Design review of a minibinder against a Pseudomonas gingeri GFA family protein

The starting design is a 68-residue minibinder with three helices, the second of which lies across a largely hydrophobic surface of its target, a GFA family protein from Pseudomonas gingeri. All structures and effects described here come from computation, and none has been measured experimentally.

Target sequence: MTHSITTTGSCRCGGVAFELRAQPIITSACHCTGCQKMAASAFSLTALMLAEHFVITRGVPVTGGLRGATQHLFCPDCLTWICTRPEGNDAVIGVRSALLENPENFRPFMETWTSEKLSWAVTGAAHSFERFPEPHEYAALAEKYRQR

Starting binder sequence: GEAMSEEEIERKIEQAIRDAEARGKSDREILIILAMMLMGAEEGDDPEAERARRVIRRLLARFRARNQ

Predicted starting complex, target first:
Amino acid sequence: MTHSITTTGSCRCGGVAFELRAQPIITSACHCTGCQKMAASAFSLTALMLAEHFVITRGVPVTGGLRGATQHLFCPDCLTWICTRPEGNDAVIGVRSALLENPENFRPFMETWTSEKLSWAVTGAAHSFERFPEPHEYAALAEKYRQR
Amino acid sequence: GEAMSEEEIERKIEQAIRDAEARGKSDREILIILAMMLMGAEEGDDPEAERARRVIRRLLARFRARNQ
């Protein structure tokens, strides 16, 4: 079963717009306190993408958020958190899935850092981790997501 | 105890890479798996997450160098 091949998204003000040109590798929610603060929410929501499938179509996002080698990109005007590029790997990008059209199609498949979860926050994710998956689990999670 | 040393973390990740190679995963697919691990560990502040990030970055660098 597949989602739309092309999905659009934007920041709150519309000044930065983008497209996903394939299905995500996986979708996730992170409950860590850093994500709670960064998102001003109970958890962050991510669609993990191959970088080649994520395209900015309007505007120029800027770096912000937590200082470090990992880049968090924001709309320069409305400050919506758009995506994150991990340090040391430019093959993938974590996109805020709530910014996508029809975000119901991008429910979190897994959730991480439930050890820091607000007790009333429920995601419905099929796979839950107190911190993050064991190394051997990642390939299987991606495969299960693909075949969902 | 429950906290893993960097050496233990590295051993587990190296085994996961070897298992993926044995299943026929390409070098690009393995880089994606390592990138997933890094994203999963990136968001926490505890010392084990920090150790995991250091190990994963080191393994990514080695894996890229091997593919040059």

On the binder's second helix, Ile32, Met36, Met37 and Met39 cover a target surface that includes Ile25, Leu48, Leu50, Pro135 and Tyr138. The first helix rests against the target's Pro135 and His136. The loop after the second helix runs past the target's Cys35 and Trp113, and the third helix reaches target Arg131, Phe132 and the loop around Glu87. Each mutant is compared with its parent, the best design up to that point.

The first mutant combines A35V and D46Q, and it underperforms in silico. On the second helix, Ala35 touches only the target's Val92, whereas valine also reaches Pro86 and Asn89. In the binder's loop, Gln46 stays against target Trp113 but trades the aspartate's salt bridge with Arg131 for a hydrogen bond to Glu116. The lost charge pair may be the cost, or the branched valine may sit poorly in the helix. Neither mutation is kept.

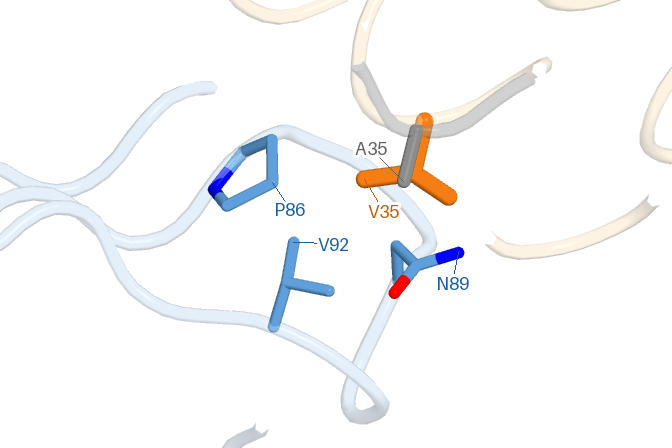
A35V beside target Pro86, Asn89 and Val92, with the old side chain in gray, the new one in orange and target residues in blue. The close-ups each come from a single predicted structure, whose polar contacts are dashed; only those that persist from model to model count as bonds in the text.

With A16G, the modelled interaction gets weaker. The methyl group of Ala16, on the first helix, rests against the target's Pro135 and His136, and glycine keeps no lasting contact. Binder Met36 also loses target Ile26. Even this small side chain seems to provide useful packing, and glycine may loosen the helix too, so alanine stays.

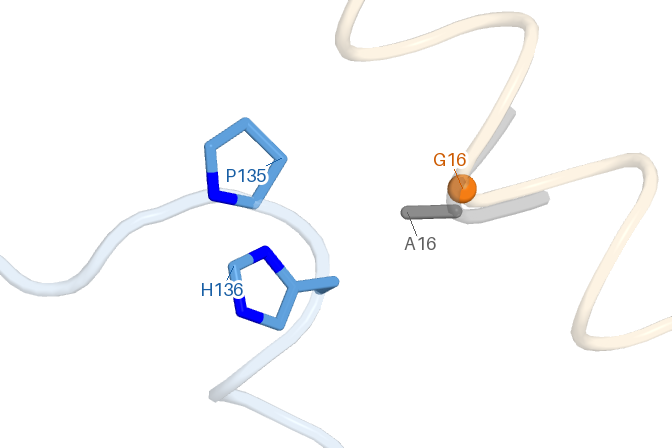
A16G with target Pro135 and His136.

Pairing M37Y with E42R lowers predicted affinity. Tyr37 keeps the methionine's contacts with target Pro135 and Tyr138 and adds Phe132 and Glu134. In the loop, Arg42 leaves the target's Thr70 for Cys32, Trp113 and a salt bridge with Glu116. Meanwhile binder Met36 loses target Ala142, and binder Glu43 loses Cys30 and Cys35. The larger side chains may gain their new partners by displacing their neighbours, and both are dropped.

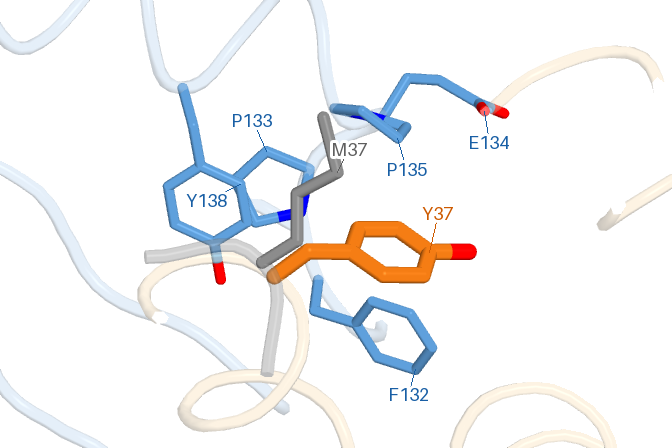
M37Y with target Phe132, Pro133, Glu134, Pro135 and Tyr138.

The mutant carrying I32L and E48N underperforms by a wide margin and is set aside. Leu32 meets the same target residues as isoleucine, Ile25 and Leu50. On the third helix, Glu48 forms a salt bridge with target Arg131, which the shorter, neutral asparagine hardly reaches. That loss is the most visible explanation, although a poorer fit of leucine cannot be excluded.

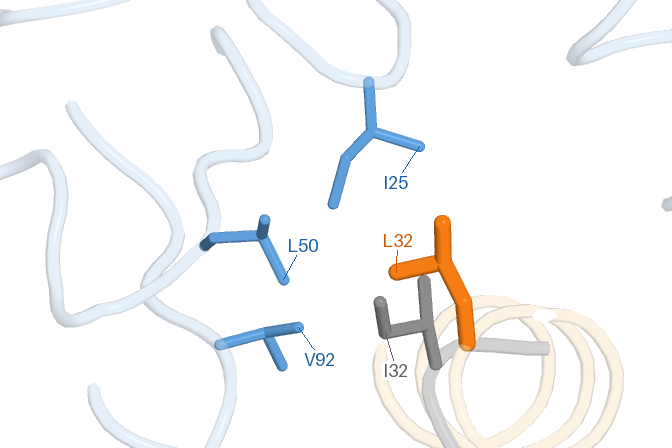
I32L with target Ile25, Leu50 and Val92.

A52F outperforms the parent in silico. Ala52, on the third helix, touches the target's Phe132, and phenylalanine keeps that contact while extending to Pro135. Binder Arg64 also gains a hydrogen bond to target Asn89. Aromatic rings pair well with both phenylalanine and proline, so the new ring probably covers nonpolar surface that alanine leaves open. This mutant becomes the parent.

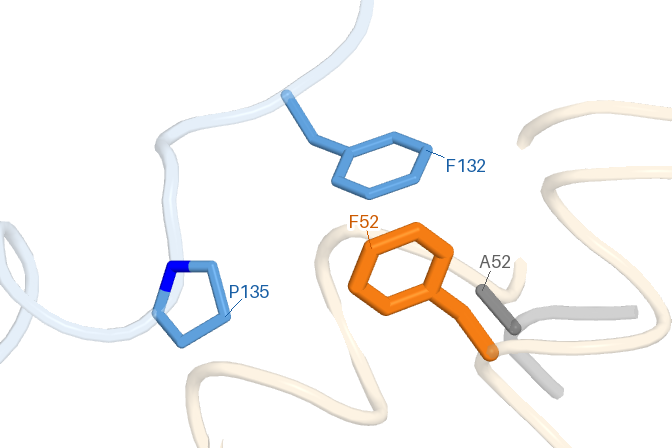
A52F with target Phe132 and Pro135.

Predicted affinity falls sharply when M37T and M39V are made together. The partners of these second-helix positions do not change: target Pro135 and Tyr138 for residue 37, and Leu48 and Pro86 for residue 39. The contacts therefore do not explain the result. Short, beta-branched side chains may fill the space less well than methionine, and they generally favor helices less. The parent keeps both methionines.

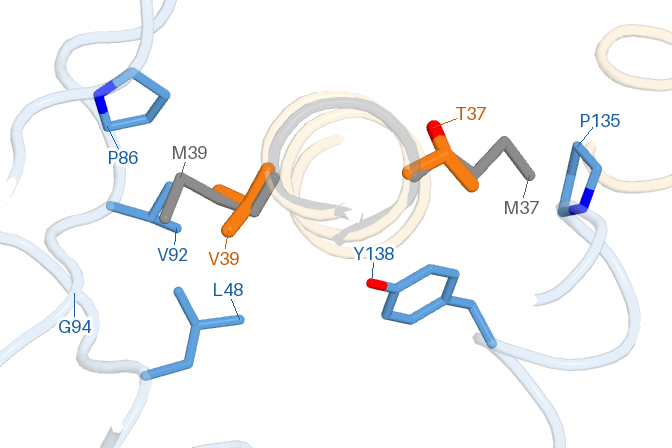
M39V and M37T with target Leu48, Pro86, Val92, Gly94, Pro135 and Tyr138.

M37I on its own weakens the modelled interaction and is not retained. Isoleucine still meets the target's Pro135 and Tyr138, while small shifts elsewhere give binder Gly40 a backbone hydrogen bond to target Trp113 and move binder Arg64 from Asn89 to the backbone of Gly88. Hydrophobicity alone appears insufficient here. A preference for methionine's flexible, unbranched chain would also fit the tyrosine and threonine mutants.

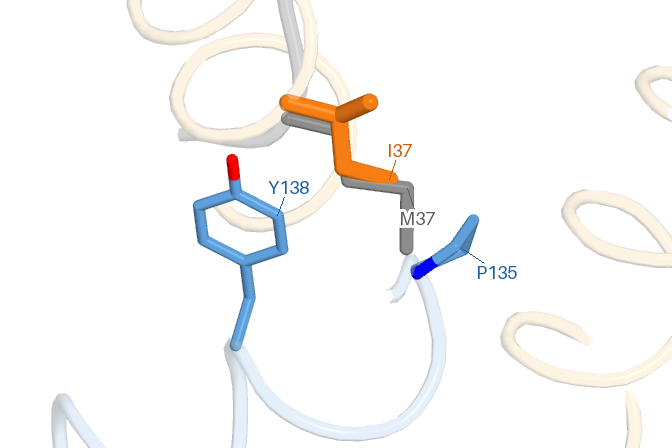
M37I with target Pro135 and Tyr138.

The loop mutations E43M and G44V together raise predicted affinity. Glu43 lies against the target's Cys30 and Cys35, whereas methionine contacts Cys35, Met38 and His72. Gly44 only grazes target Trp113, but valine settles against both that ring and Cys32. Nonpolar side chains plausibly suit this patch of sulfur-containing and aromatic residues. Their separate contributions are unknown, and both pass into the new parent.

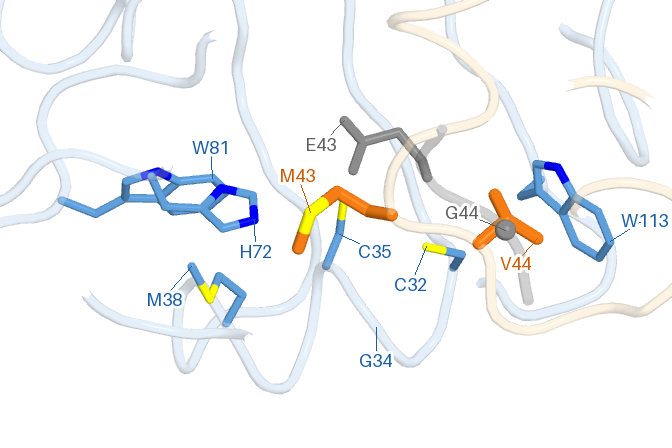
E43M and G44V with target Cys32, Gly34, Cys35, Met38, His72, Trp81 and Trp113.

I13L with A35M leaves predicted affinity about the same. On the first helix, Leu13 touches target Pro135 just as isoleucine does. Met35 adds target Ala91 to the existing Val92 contact, but binder Ile32 loses Leu50 and binder Met43 loses Met38 and His72. Gains and losses may cancel, and the parent is unchanged.

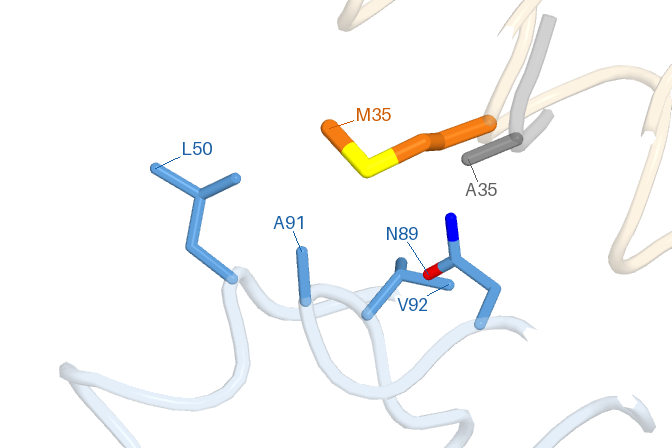
A35M with target Leu50, Asn89, Ala91 and Val92.

When I13L is paired with R64Y, the mutant underperforms in silico. Leu13 again keeps target Pro135. In the parent, Arg64 on the third helix donates a hydrogen bond to the backbone of target Gly88 and forms a salt bridge with Asp90, while tyrosine only skims that loop. Since I13L also appears in a neutral mutant, losing the arginine is the likelier cause. Neither mutation goes forward.

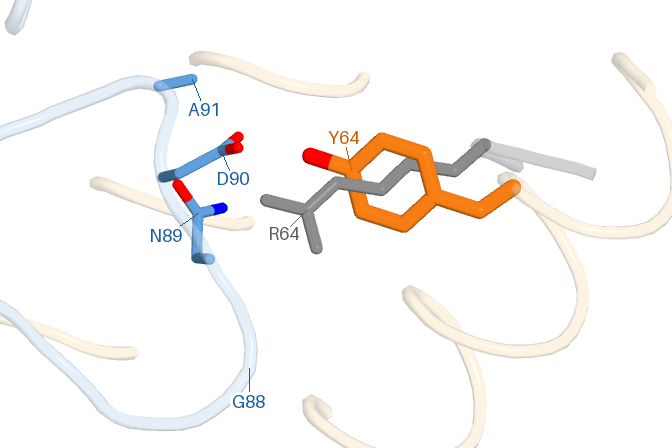
R64Y with target Gly88, Asn89, Asp90 and Ala91.

Combining I33S and V44N makes the modelled interaction much weaker. Ile33, on the second helix, sits against the target's Ala139, which serine scarcely reaches. Asn44 remains beside target Cys32 and Trp113 and adds a hydrogen bond to Glu116. Both mutations put polar groups at nonpolar contacts, and the new bond presumably cannot repay the loss of hydrophobic burial. The pair is discarded.

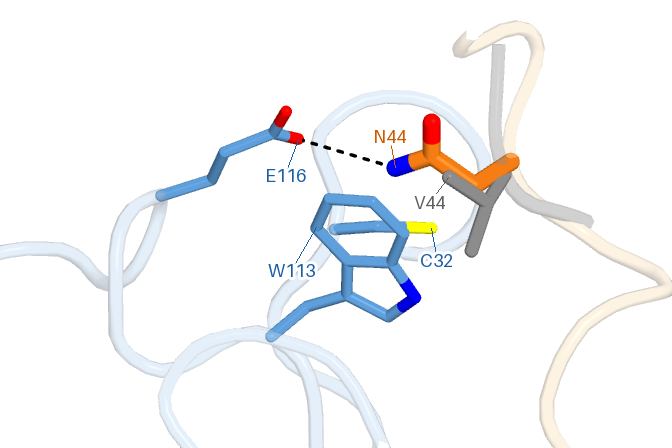
V44N with target Cys32, Trp113 and Glu116.

R28Q makes no appreciable difference in silico. Arg28, on the second helix, forms a salt bridge with the target's Glu52, and glutamine gives this up for a faint contact with Leu50. The bridge seems to contribute little, perhaps because water competes for it. The parent retains arginine.

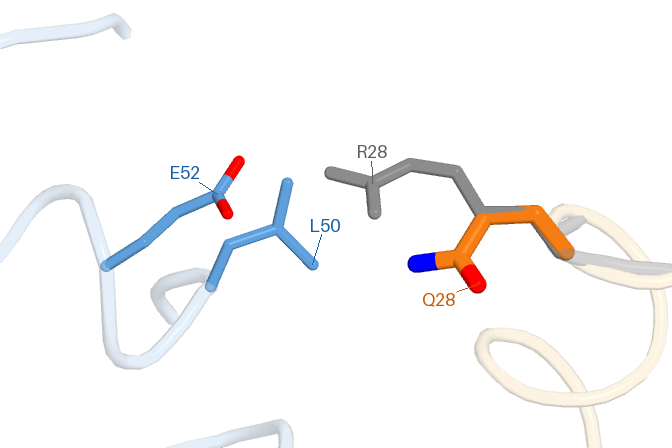
R28Q with target Leu50 and Glu52.

For K12I with A49L, the modelled interaction is essentially unchanged. Ile12 exchanges the lysine's salt bridge with target Glu134 for contact with Pro135. On the third helix, Leu49 reaches target Trp113 and Phe132, where alanine only brushes Phe132. However, binder Asp46 loses Trp113 and binder Met43 loses Met38 and His72, so the added bulk may just redistribute the packing. Neither mutation is adopted.

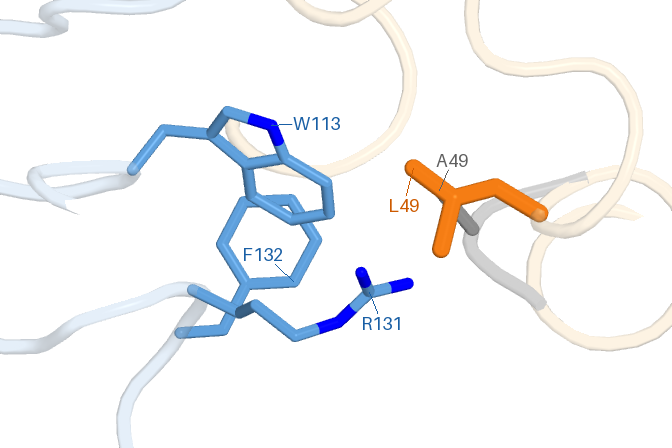
A49L with target Trp113, Arg131 and Phe132.

A35G and G40T, both on the second helix, together outperform the parent in silico. Gly40 has no stable target contact, but threonine fits against the target's Thr112 and Tyr138, hydrogen bonds to Tyr138, and makes a backbone hydrogen bond to Trp113. Gly35 largely gives up the alanine's contact with target Val92, while nearby binder Leu31 gains contact with Ala91 and a backbone hydrogen bond to Asn89. Threonine appears to fill a vacant site, and glycine may let the helix settle closer, though neither is tested alone. Both enter the parent.

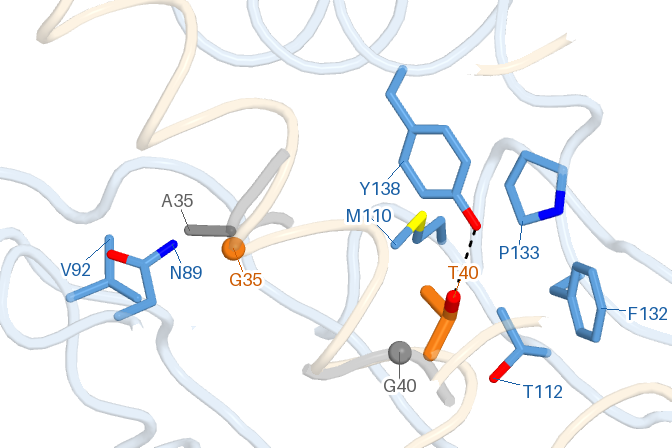
G40T and A35G with target Asn89, Val92, Met110, Thr112, Phe132, Pro133 and Tyr138.

Predicted affinity is lower with V44K and R64E. Lys44 keeps target Trp113 and forms a salt bridge with Glu116, but loses the valine's contact with Cys32. Glu64 abandons the arginine's interactions with target Gly88 and Asp90, as might be expected of an acid facing an aspartate. Either mutation could be responsible, and the parent stands.

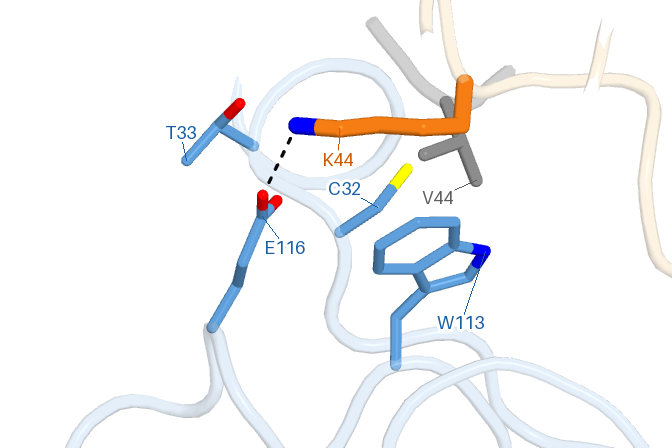
V44K with target Cys32, Thr33, Trp113 and Glu116.

V44K alone also underperforms in silico and is not kept. Here lysine retains target Cys32 and Trp113 as well as forming the Glu116 salt bridge. Elsewhere, binder Met39 shifts from target Thr46 toward Thr84 and Pro86, and binder Leu31 loses Ala91. The lysine is thus unfavorable even with Arg64 intact. As the asparagine mutant also suggests, a compact nonpolar group seems more useful here than a polar link to Glu116.

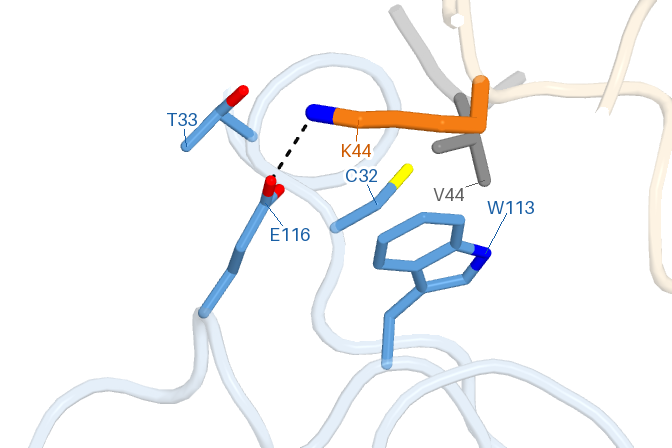
V44K with target Cys32, Thr33, Trp113 and Glu116.

The best design overall carries A35G, G40T, E43M, G44V and A52F. It far outperforms the starting design in silico, and its interface is predicted with confidence.

Final binder sequence: GEAMSEEEIERKIEQAIRDAEARGKSDREILIILGMMLMTAEMVDDPEAERFRRVIRRLLARFRARNQ

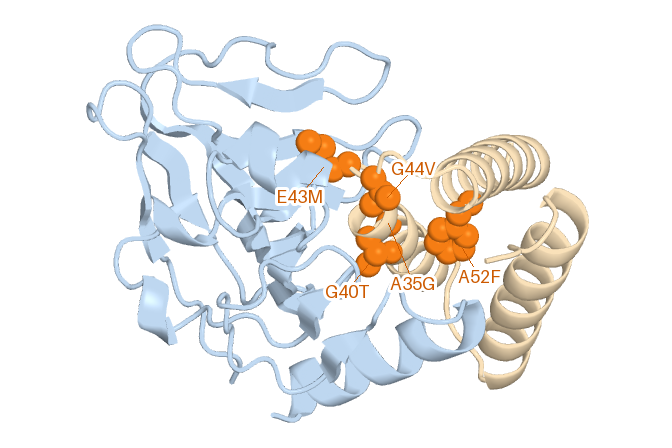
The whole final complex, with the target in pale blue, the binder in pale orange and side chains that differ from the start as orange spheres.

The predictions favor a hydrophobic second helix, with binder Ile32, Ile33, Met36, Met37 and Met39 covering the target from Ile25 and Leu48 across to Tyr138 and Ala139. Methionine at 37 has direct support, while the other positions are changed only in pairs or, for Met36, not at all. Around this core, the models prefer alanine over glycine at binder position 16 and an aromatic ring at 52 beside target Phe132. They also favor threonine at 40 against target Tyr138, together with glycine at 35, and nonpolar residues at 43 and 44 against target Cys35, Met38 and Trp113.

Among the binder's charges, the predictions support keeping Asp46 and Glu48 near target Arg131 and Arg64 near target Asp90, although that evidence comes from paired mutations. The salt bridge from binder Arg28 looks dispensable. The models argue against beta-branched replacements for Met37 and against trading nonpolar contacts for polar ones. In particular, every mutant that gains a bond to the target's Glu116 has lower predicted affinity than its parent.